# Side-chain replacements in a nanobody against a transcription-repair-coupling factor domain

The target was a gammaproteobacterial protein containing a transcription-repair-coupling factor C-terminal domain.

Target sequence: MPDVHTRLIMYKRIANAPSLQALDDIQVEMIDRFGLLPEQAEALIKTTELKLKATPLKIRKINFGAQGGYILFDEQGTIEPLKIVNLIQMQPSHYKLDGQNKLQLLLELPSFSERCQALETLLAQLSR

Starting nanobody, numbered sequentially along the chain: EVQLVESGGGLVQAGGSLRLSCVASGIDISKHFAAWYRQPPGNERDWVATIFQKYQVSADSVKGRFTVSRDNAKNTLYLQMNSLEPEDTATYYCWDNRADIWGQGTLVTVSS

Predicted complex (target, then binder):
């Protein structure tokens, strides 16, 4: 991994990527220049990818930790109520709807990888 | 104490109708995500229908035959079951998402 200054520049580029295509281009560039990516860079790429996937769903806030978490939608969000119904009916013990715009995930997710996988699955289901 | 109590199950011939009731106490379910599930003998619990705000959604297997509704004045969830088939034989449960609580179930048996 390169020096501290180069790492900070690359991390800023990742975090500020304006699109999934731009993020992919940065990832390819980093692999070409530095080989294997450190865990911190891979985690930032994954987090940024998830934020970019959440943007078109009008998600105002995501808060996930080891004990699960929640997604907060805009009150005038773009997600149809039927998508929420379909999500919850499949796994009723995993999701709790708090009001009209807060979806809680009630799962233990002790690792970063598990949290990312759960969120990615959830965003994909809500995008359909 | 928060409770959901189902009633209205029984024996009915194929092609018949039943209306199930789920009376809630200890919570106001008028705006809650609430649902009916059923468990056929020897099988897993399956989703039947959901009511959320003004939306009603049913599983494909019962679409057009079963209708979920709610009477806010009575704090009661209903399942109207028409054109019953033997495959509809199951214990029917109501469920409230907010409280994460299930009723005790009411048995529906559909004879051929």
């Amino acid at each position: 991994m390169p020096d501290v200054h180069t790492r900070l520049i690359m991390y800023k580029r990742i975090a500020n990527a304006p699109s999934l295509q731009a993020l992919d281009d940065i990832q390819v560039e980093m692999i070409d220049r530095f080989g294997l990516l450190p865990e911190q860079a891979e985690a930032l790429i994954k987090t940024t990818e998830l934020k970019l996937k959440a943007t078109p769903l009008k998600i105002r806030k995501i808060n996930f930790g080891a004990q699960g978490g929640y997604i907060l939608f805009d009150e005038q969000g773009t997600i149809e109520p039927l998508k929420i119904v379909n999500l919850i009916q499949m796994q009723p013990s995993h999701y709790k709807l708090d009001g009209q715009n807060k979806l809680q995930l009630l799962l233990e997710l002790p690792s970063f990888s598990e949290r990312c996988q759960a969120l990615e699955t959830l965003l994909a289901q809500l995008s359909r | 104490e928060v409770q959901l109590v189902e009633s209205g199950g029984g024996l009915v011939q194929a092609g018949g109708s039943l209306r199930l009731s789920c009376v809630a106490s200890g919570i106001d379910i008028s705006k809650h995500f609430a649902a009916w599930y059923r468990q056929p003998p020897g099988n897993e619990r399956d989703w039947v229908a959901t009511i959320f705000q003004k939306y009603q959604v049913s599983a494909d297997s019962v679409k057009g035959r079963f209708t979920v509704s709610r009477d806010n004045a009575k704090n009661t969830l209903y399942l109207q079951m028409n054109s019953l088939e033997p495959e509809d034989t199951a214990t029917y449960y109501c469920w409230d998402n907010r409280a994460d609580i299930w009723g005790q179930g009411t048995l529906v048996t559909v004879s051929s």

All structures and outcomes here were computed, with each replacement judged from a predicted interface rather than a measurement.

## Trial 1: Isoleucine in place of Thr50

The starting nanobody was the first template. Its Thr50, in CDR2, rested against Val85 on a target helix. Isoleucine here ranked worse, and the complex could not be modelled reliably. The longer side chain may have crowded the helix.

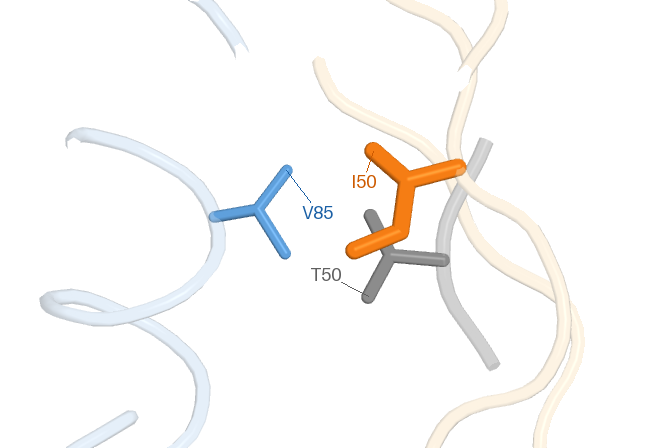
Isoleucine in place of Thr50 near target Val85, with the old side chain gray, the new one orange and the target blue. Only one of the repeated predictions is pictured each time, with dashes for its possible hydrogen bonds; the text goes by what most predictions agree on, which may be fewer bonds.

## Trial 2: Aspartate in place of Asn97

Asn97, in CDR3, hydrogen-bonded to the backbone of target strand residues Tyr95 and Leu97 and touched target Lys96. Aspartate was predicted to be strongly deleterious, leaving no dependable pose. Asparagine can both donate and accept hydrogen bonds, whereas charged aspartate only accepts, which probably spoiled the pairing with the strand.

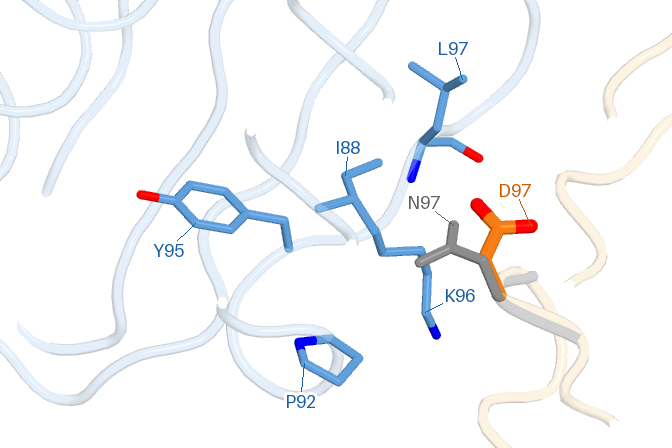
Aspartate in place of Asn97, overlaid on the template's pose near target Tyr95, Lys96 and Leu97.

## Trial 3: Valine in place of Thr50, phenylalanine in place of Tyr55

These CDR2 residues touched target Val85 and Pro81, respectively. The pair was predicted to be neutral and was not kept. Both contacts survived, suggesting that neither hydroxyl was essential. Valine is close to threonine in size, which may explain why it fitted where isoleucine had not.

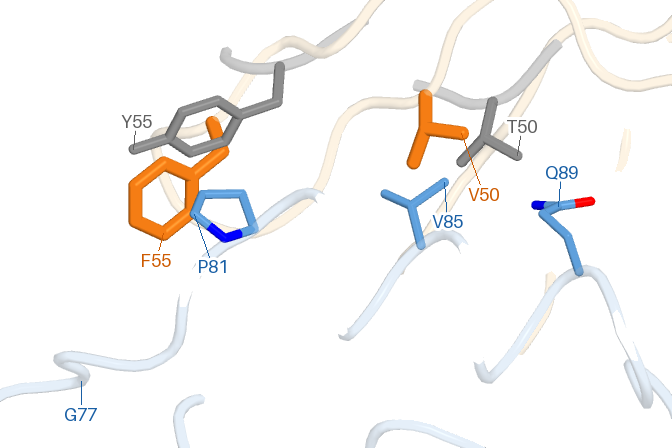
Valine in place of Thr50 and phenylalanine in place of Tyr55, with target Pro81 and Val85.

## Trial 4: Tyrosine in place of Trp95

Trp95, in CDR3, lay against target Ile88 and Pro92. Tyrosine ranked about level with the template, which stayed unchanged. The smaller ring lost Ile88 but still touched Pro92 and hydrogen-bonded to its backbone, perhaps an even trade.

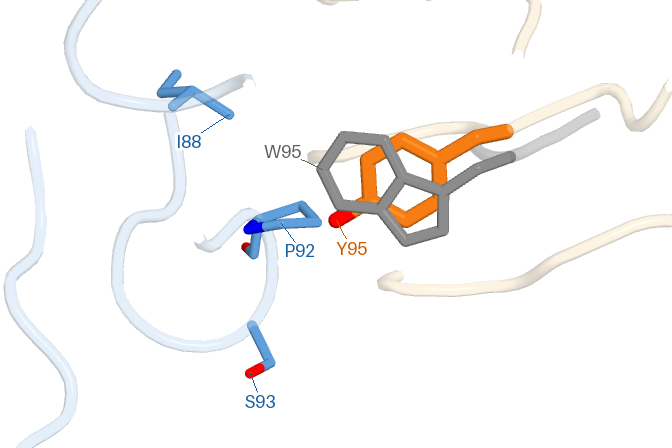
Tyrosine in place of Trp95, beside target Ile88 and Pro92.

## Trial 5: Tyrosine in place of Thr50, asparagine in place of Tyr55

Thr50 met target Val85, and Tyr55 covered target Pro81. This combination ranked worse, with an uncertain pose. A bulky ring at position 50 could have crowded the helix, or asparagine could have covered the proline poorly.

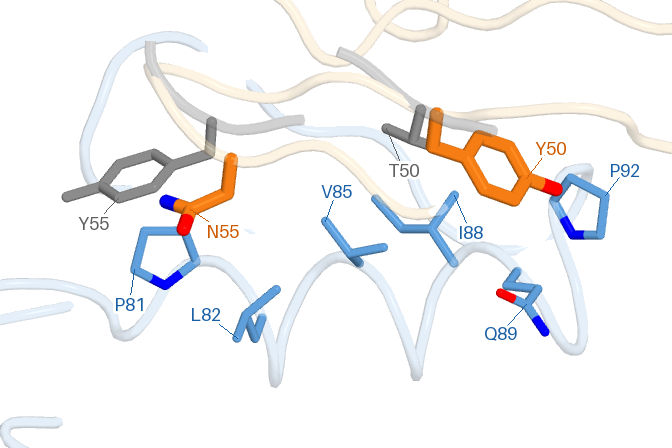
Tyrosine in place of Thr50 and asparagine in place of Tyr55, near target Pro81 and Val85.

## Trial 6: Arginine in place of Phe33, aspartate in place of Asn97

Phe33, in CDR1, sat on a hydrophobic patch formed by target Val85, Ile88 and Leu97, while Asn97 bonded to the target strand. The variant ranked far worse and had no reliable placement. Burying a charge on that patch would probably be costly, but Asp97 alone had already caused a large drop, so arginine's share was unknown.

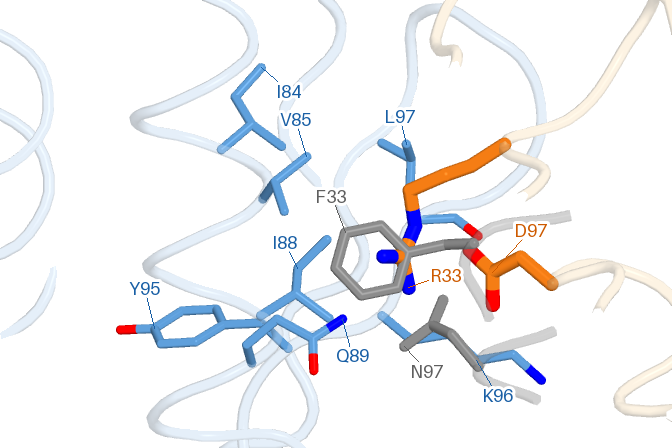
Arginine in place of Phe33 and aspartate in place of Asn97, with target Val85, Ile88, Tyr95 and Leu97.

## Trial 7: Tyrosine in place of Phe33, leucine in place of Arg98

Phe33 covered the hydrophobic patch, and the nanobody's Arg98, in CDR3, formed a salt bridge with target Asp98. Together the replacements were predicted to be beneficial, and this variant became the template.

Tyr33 kept all three hydrophobic partners, while Leu98 simply rested against the aspartate. The nanobody gained hydrogen bonds from Gln53 to the backbone of target Gln100 and from the Asn97 backbone to target Lys96, although Tyr37 lost touch with target Pro92. The salt bridge appeared dispensable, but neither replacement could be credited alone.

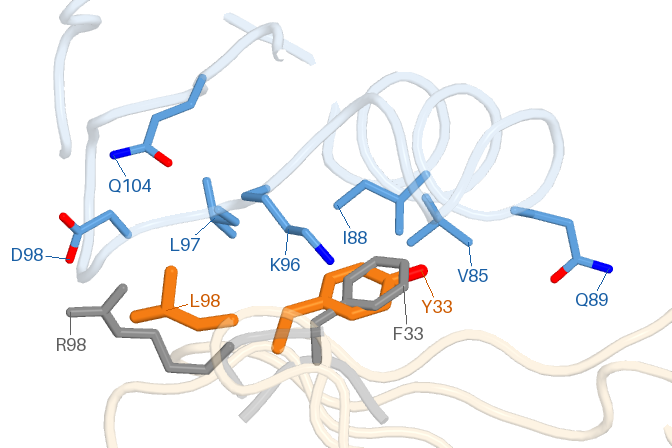
Tyrosine in place of Phe33 and leucine in place of Arg98, with target Val85, Ile88, Leu97 and Asp98.

## Trial 8: Arginine in place of Tyr55

Tyr55 leaned on target Pro81. Arginine ranked better and was carried into the template. It kept the proline contact and added a salt bridge to target Glu80, a likely source of the gain: its long stem can cover a nonpolar surface while its tip reaches a charge. Nearby, the nanobody's Phe52 exchanged target Val85 for Phe73 and Gln100, and Gln53 gained a hydrogen bond to the backbone of target Asp74.

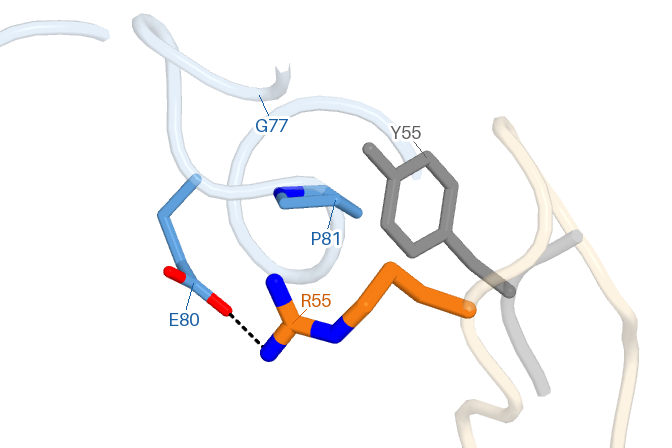
Arginine in place of Tyr55, beside target Glu80 and Pro81.

## Trial 9: Serine in place of Tyr33, glutamate in place of Asp100

Tyr33 spanned target Val85, Ile88 and Leu97, whereas the nanobody's Asp100, in CDR3, only grazed target Lys96. The pair was predicted to be highly deleterious, and no convincing complex emerged. Shrinking the ring to serine seemed the likelier cause, though the replacements were not separated.

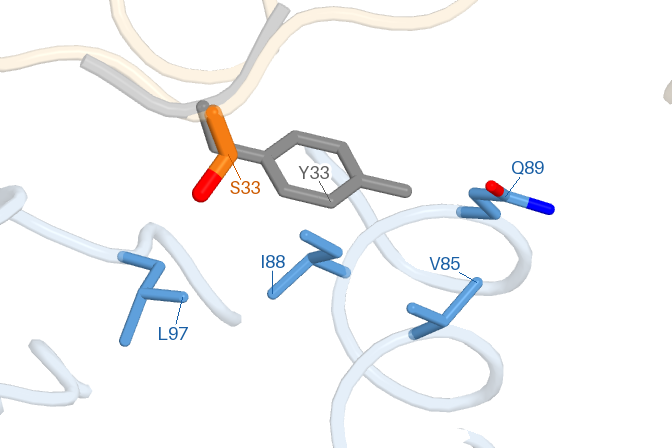
Serine in place of Tyr33, facing target Val85, Ile88 and Leu97.

## Trial 10: Asparagine in place of Asp28

Asp28, in CDR1, had no lasting contact with the target. The replacement was predicted to be neutral and was not adopted. Asparagine also stayed clear of the target, so the charge here probably mattered little.

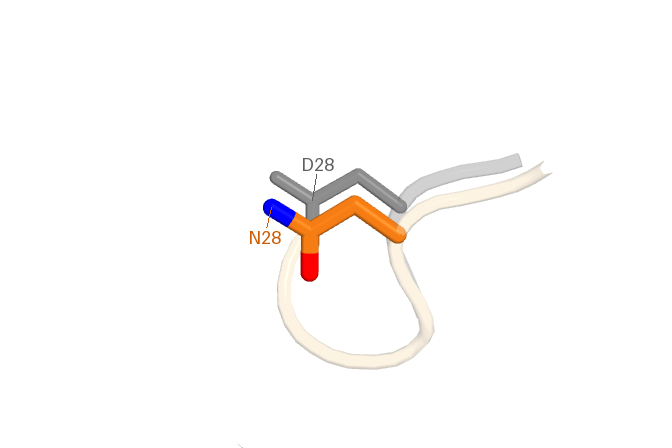
Asparagine in place of Asp28, with no target residue close enough to draw.

## Trial 11: Threonine in place of Val57, tyrosine in place of Trp95

Val57, in CDR2, touched target Leu82 and Val85, and Trp95 touched target Ile88 and Pro92. The ranking was far worse, with no trustworthy pose. Tyrosine at position 95 had been neutral on the earlier template, so suspicion fell on threonine's hydroxyl facing nonpolar helix residues. A combined effect remained possible.

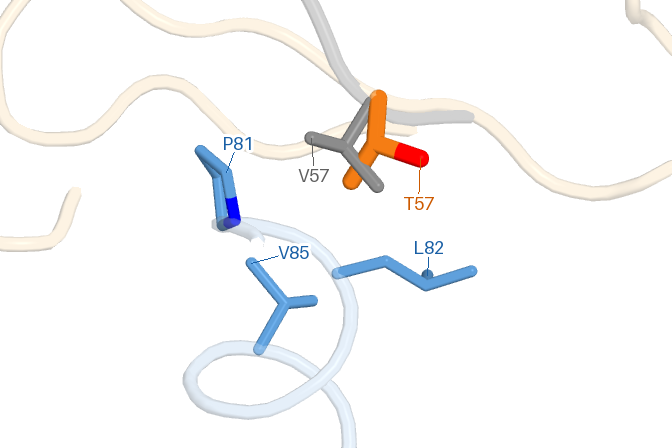
Threonine in place of Val57, overlaid on the template's pose near target Leu82 and Val85.

## Trial 12: Methionine in place of Val57, tryptophan in place of Asn97

Val57 met target Leu82 and Val85. Asn97 was hydrogen-bonded along target residues 95 to 97 and now also touched target Ile88. These replacements were predicted to be severely deleterious, and the pose was unresolved. Tryptophan could hardly reproduce the small amide's bonds, and methionine might also have been too long.

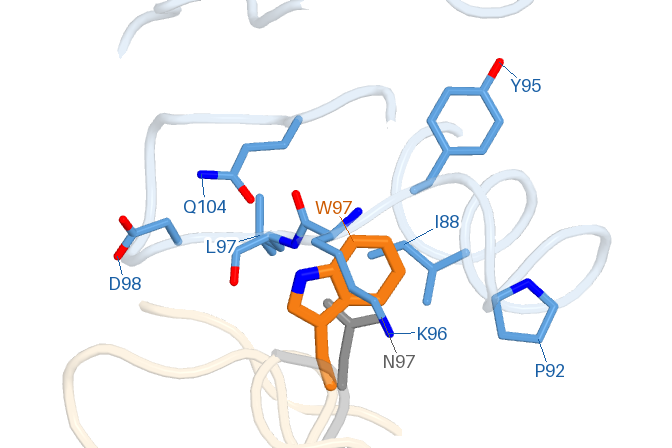
Tryptophan in place of Asn97, overlaid on the template's pose near target Ile88, Tyr95, Lys96 and Leu97.

## Trial 13: Leucine in place of Lys31, leucine in place of Asn97

Lys31, in CDR1, made a backbone-to-backbone hydrogen bond with target Gly99, and Asn97 paired with the target strand. The double leucine variant ranked far worse and could not be placed with confidence. Any side chain but proline could in principle keep the bond at position 31, so losing the Asn97 amide was the more plausible cause.

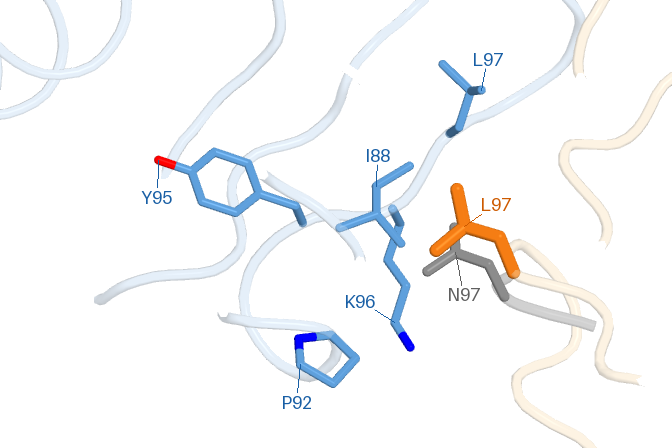
Leucine in place of Asn97, overlaid on the template's pose near target Tyr95, Lys96 and Leu97.

## Trial 14: Asparagine in place of Gln53

Gln53, in CDR2, hydrogen-bonded to the backbone of target Asp74, Gly77 and Gln100 and touched target Glu75. Its own backbone also bonded to Gln100. Asparagine was predicted to be deleterious. Only the bond from its backbone remained, suggesting that the shorter side chain could not reach the other partners.

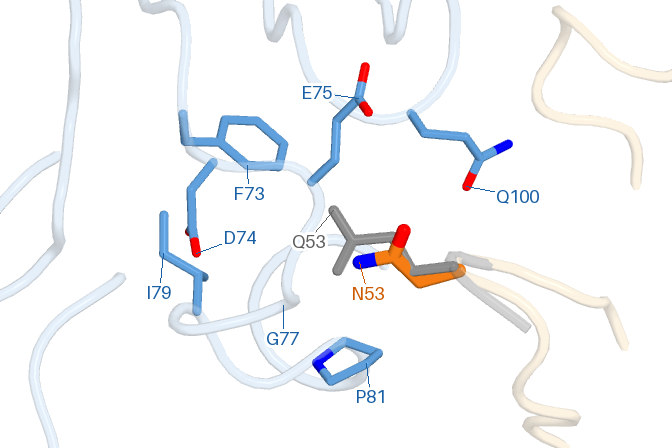
Asparagine in place of Gln53, with target Asp74, Glu75, Gly77 and Gln100.

## Trial 15: Leucine in place of Tyr33, leucine in place of Arg55

Tyr33 covered the hydrophobic patch, while Arg55 engaged target Glu80 and Pro81. This variant ranked far below the template. Leu33 kept target Val85 and Ile88 but missed Leu97, and Leu55 touched target Pro81 and Leu82 without a salt bridge. The nanobody also lost its bond to target Gly99 and the Phe52 contacts with target Phe73 and Ile84. Hydrophobicity alone seemed insufficient, though the cost could not be divided between the positions.

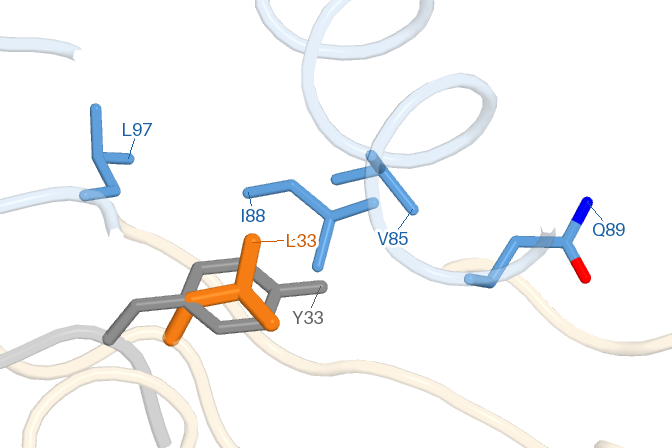
Leucine in place of Tyr33, near target Val85, Ile88 and Leu97.

## Trial 16: Arginine in place of His32, leucine in place of Ala34

Neither CDR1 residue touched the target consistently. The pair was predicted to be beneficial and entered the template. The new side chains made no steady target contacts either, and a few contacts elsewhere disappeared, so the interface did not explain the gain. An effect on the loop around the nanobody's Tyr33 was conceivable.

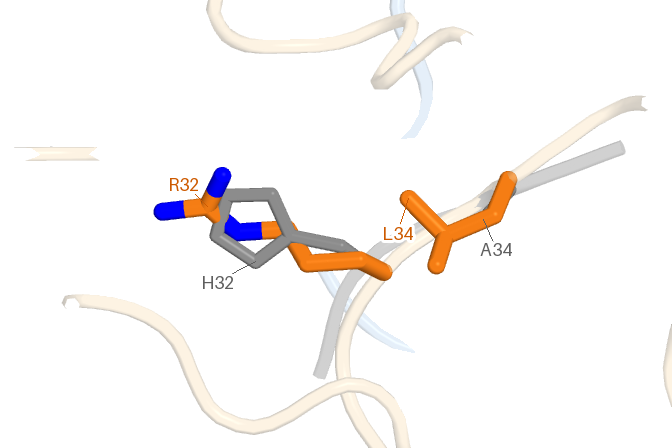
Arginine in place of His32 and leucine in place of Ala34, with no target residue close enough to draw.

## The best design and what the predictions favored

The best design carried Arg32, Tyr33, Leu34, Arg55 and Leu98. It ranked far better than the start, with a moderately confident predicted interface.

Final sequence: EVQLVESGGGLVQAGGSLRLSCVASGIDISKRYLAWYRQPPGNERDWVATIFQKRQVSADSVKGRFTVSRDNAKNTLYLQMNSLEPEDTATYYCWDNLADIWGQGTLVTVSS

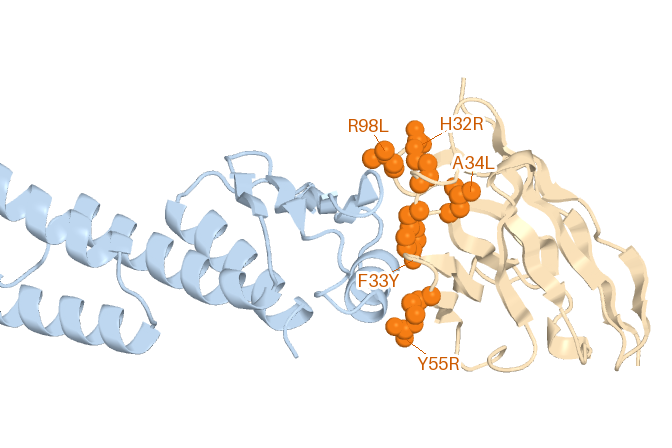
The final complex, with the target pale blue, the nanobody pale orange and side chains differing from the start as orange spheres.

The predictions favored aromatic cover for the target's hydrophobic surface. The nanobody's Tyr33 spanned target Val85, Ile88 and Leu97 and, in the final model, hydrogen-bonded to Gln89. Phe52 and Trp47, never varied, extended that cover, and either tryptophan or tyrosine at position 95 could meet target Pro92. Beside target Val85, compact side chains were favored: threonine or valine at nanobody position 50, and valine at 57.

Around this surface, the predictions favored polar groups of the right reach: asparagine at nanobody position 97 for the target strand, glutamine at 53 for the backbone around target Gln100, and arginine at 55 for target Glu80. A salt bridge to target Asp98 appeared optional. The changes to avoid were replacing Asn97, shortening Gln53 and enlarging position 50. On the weaker evidence of paired replacements, so were removing the ring at 33 and making 57 polar.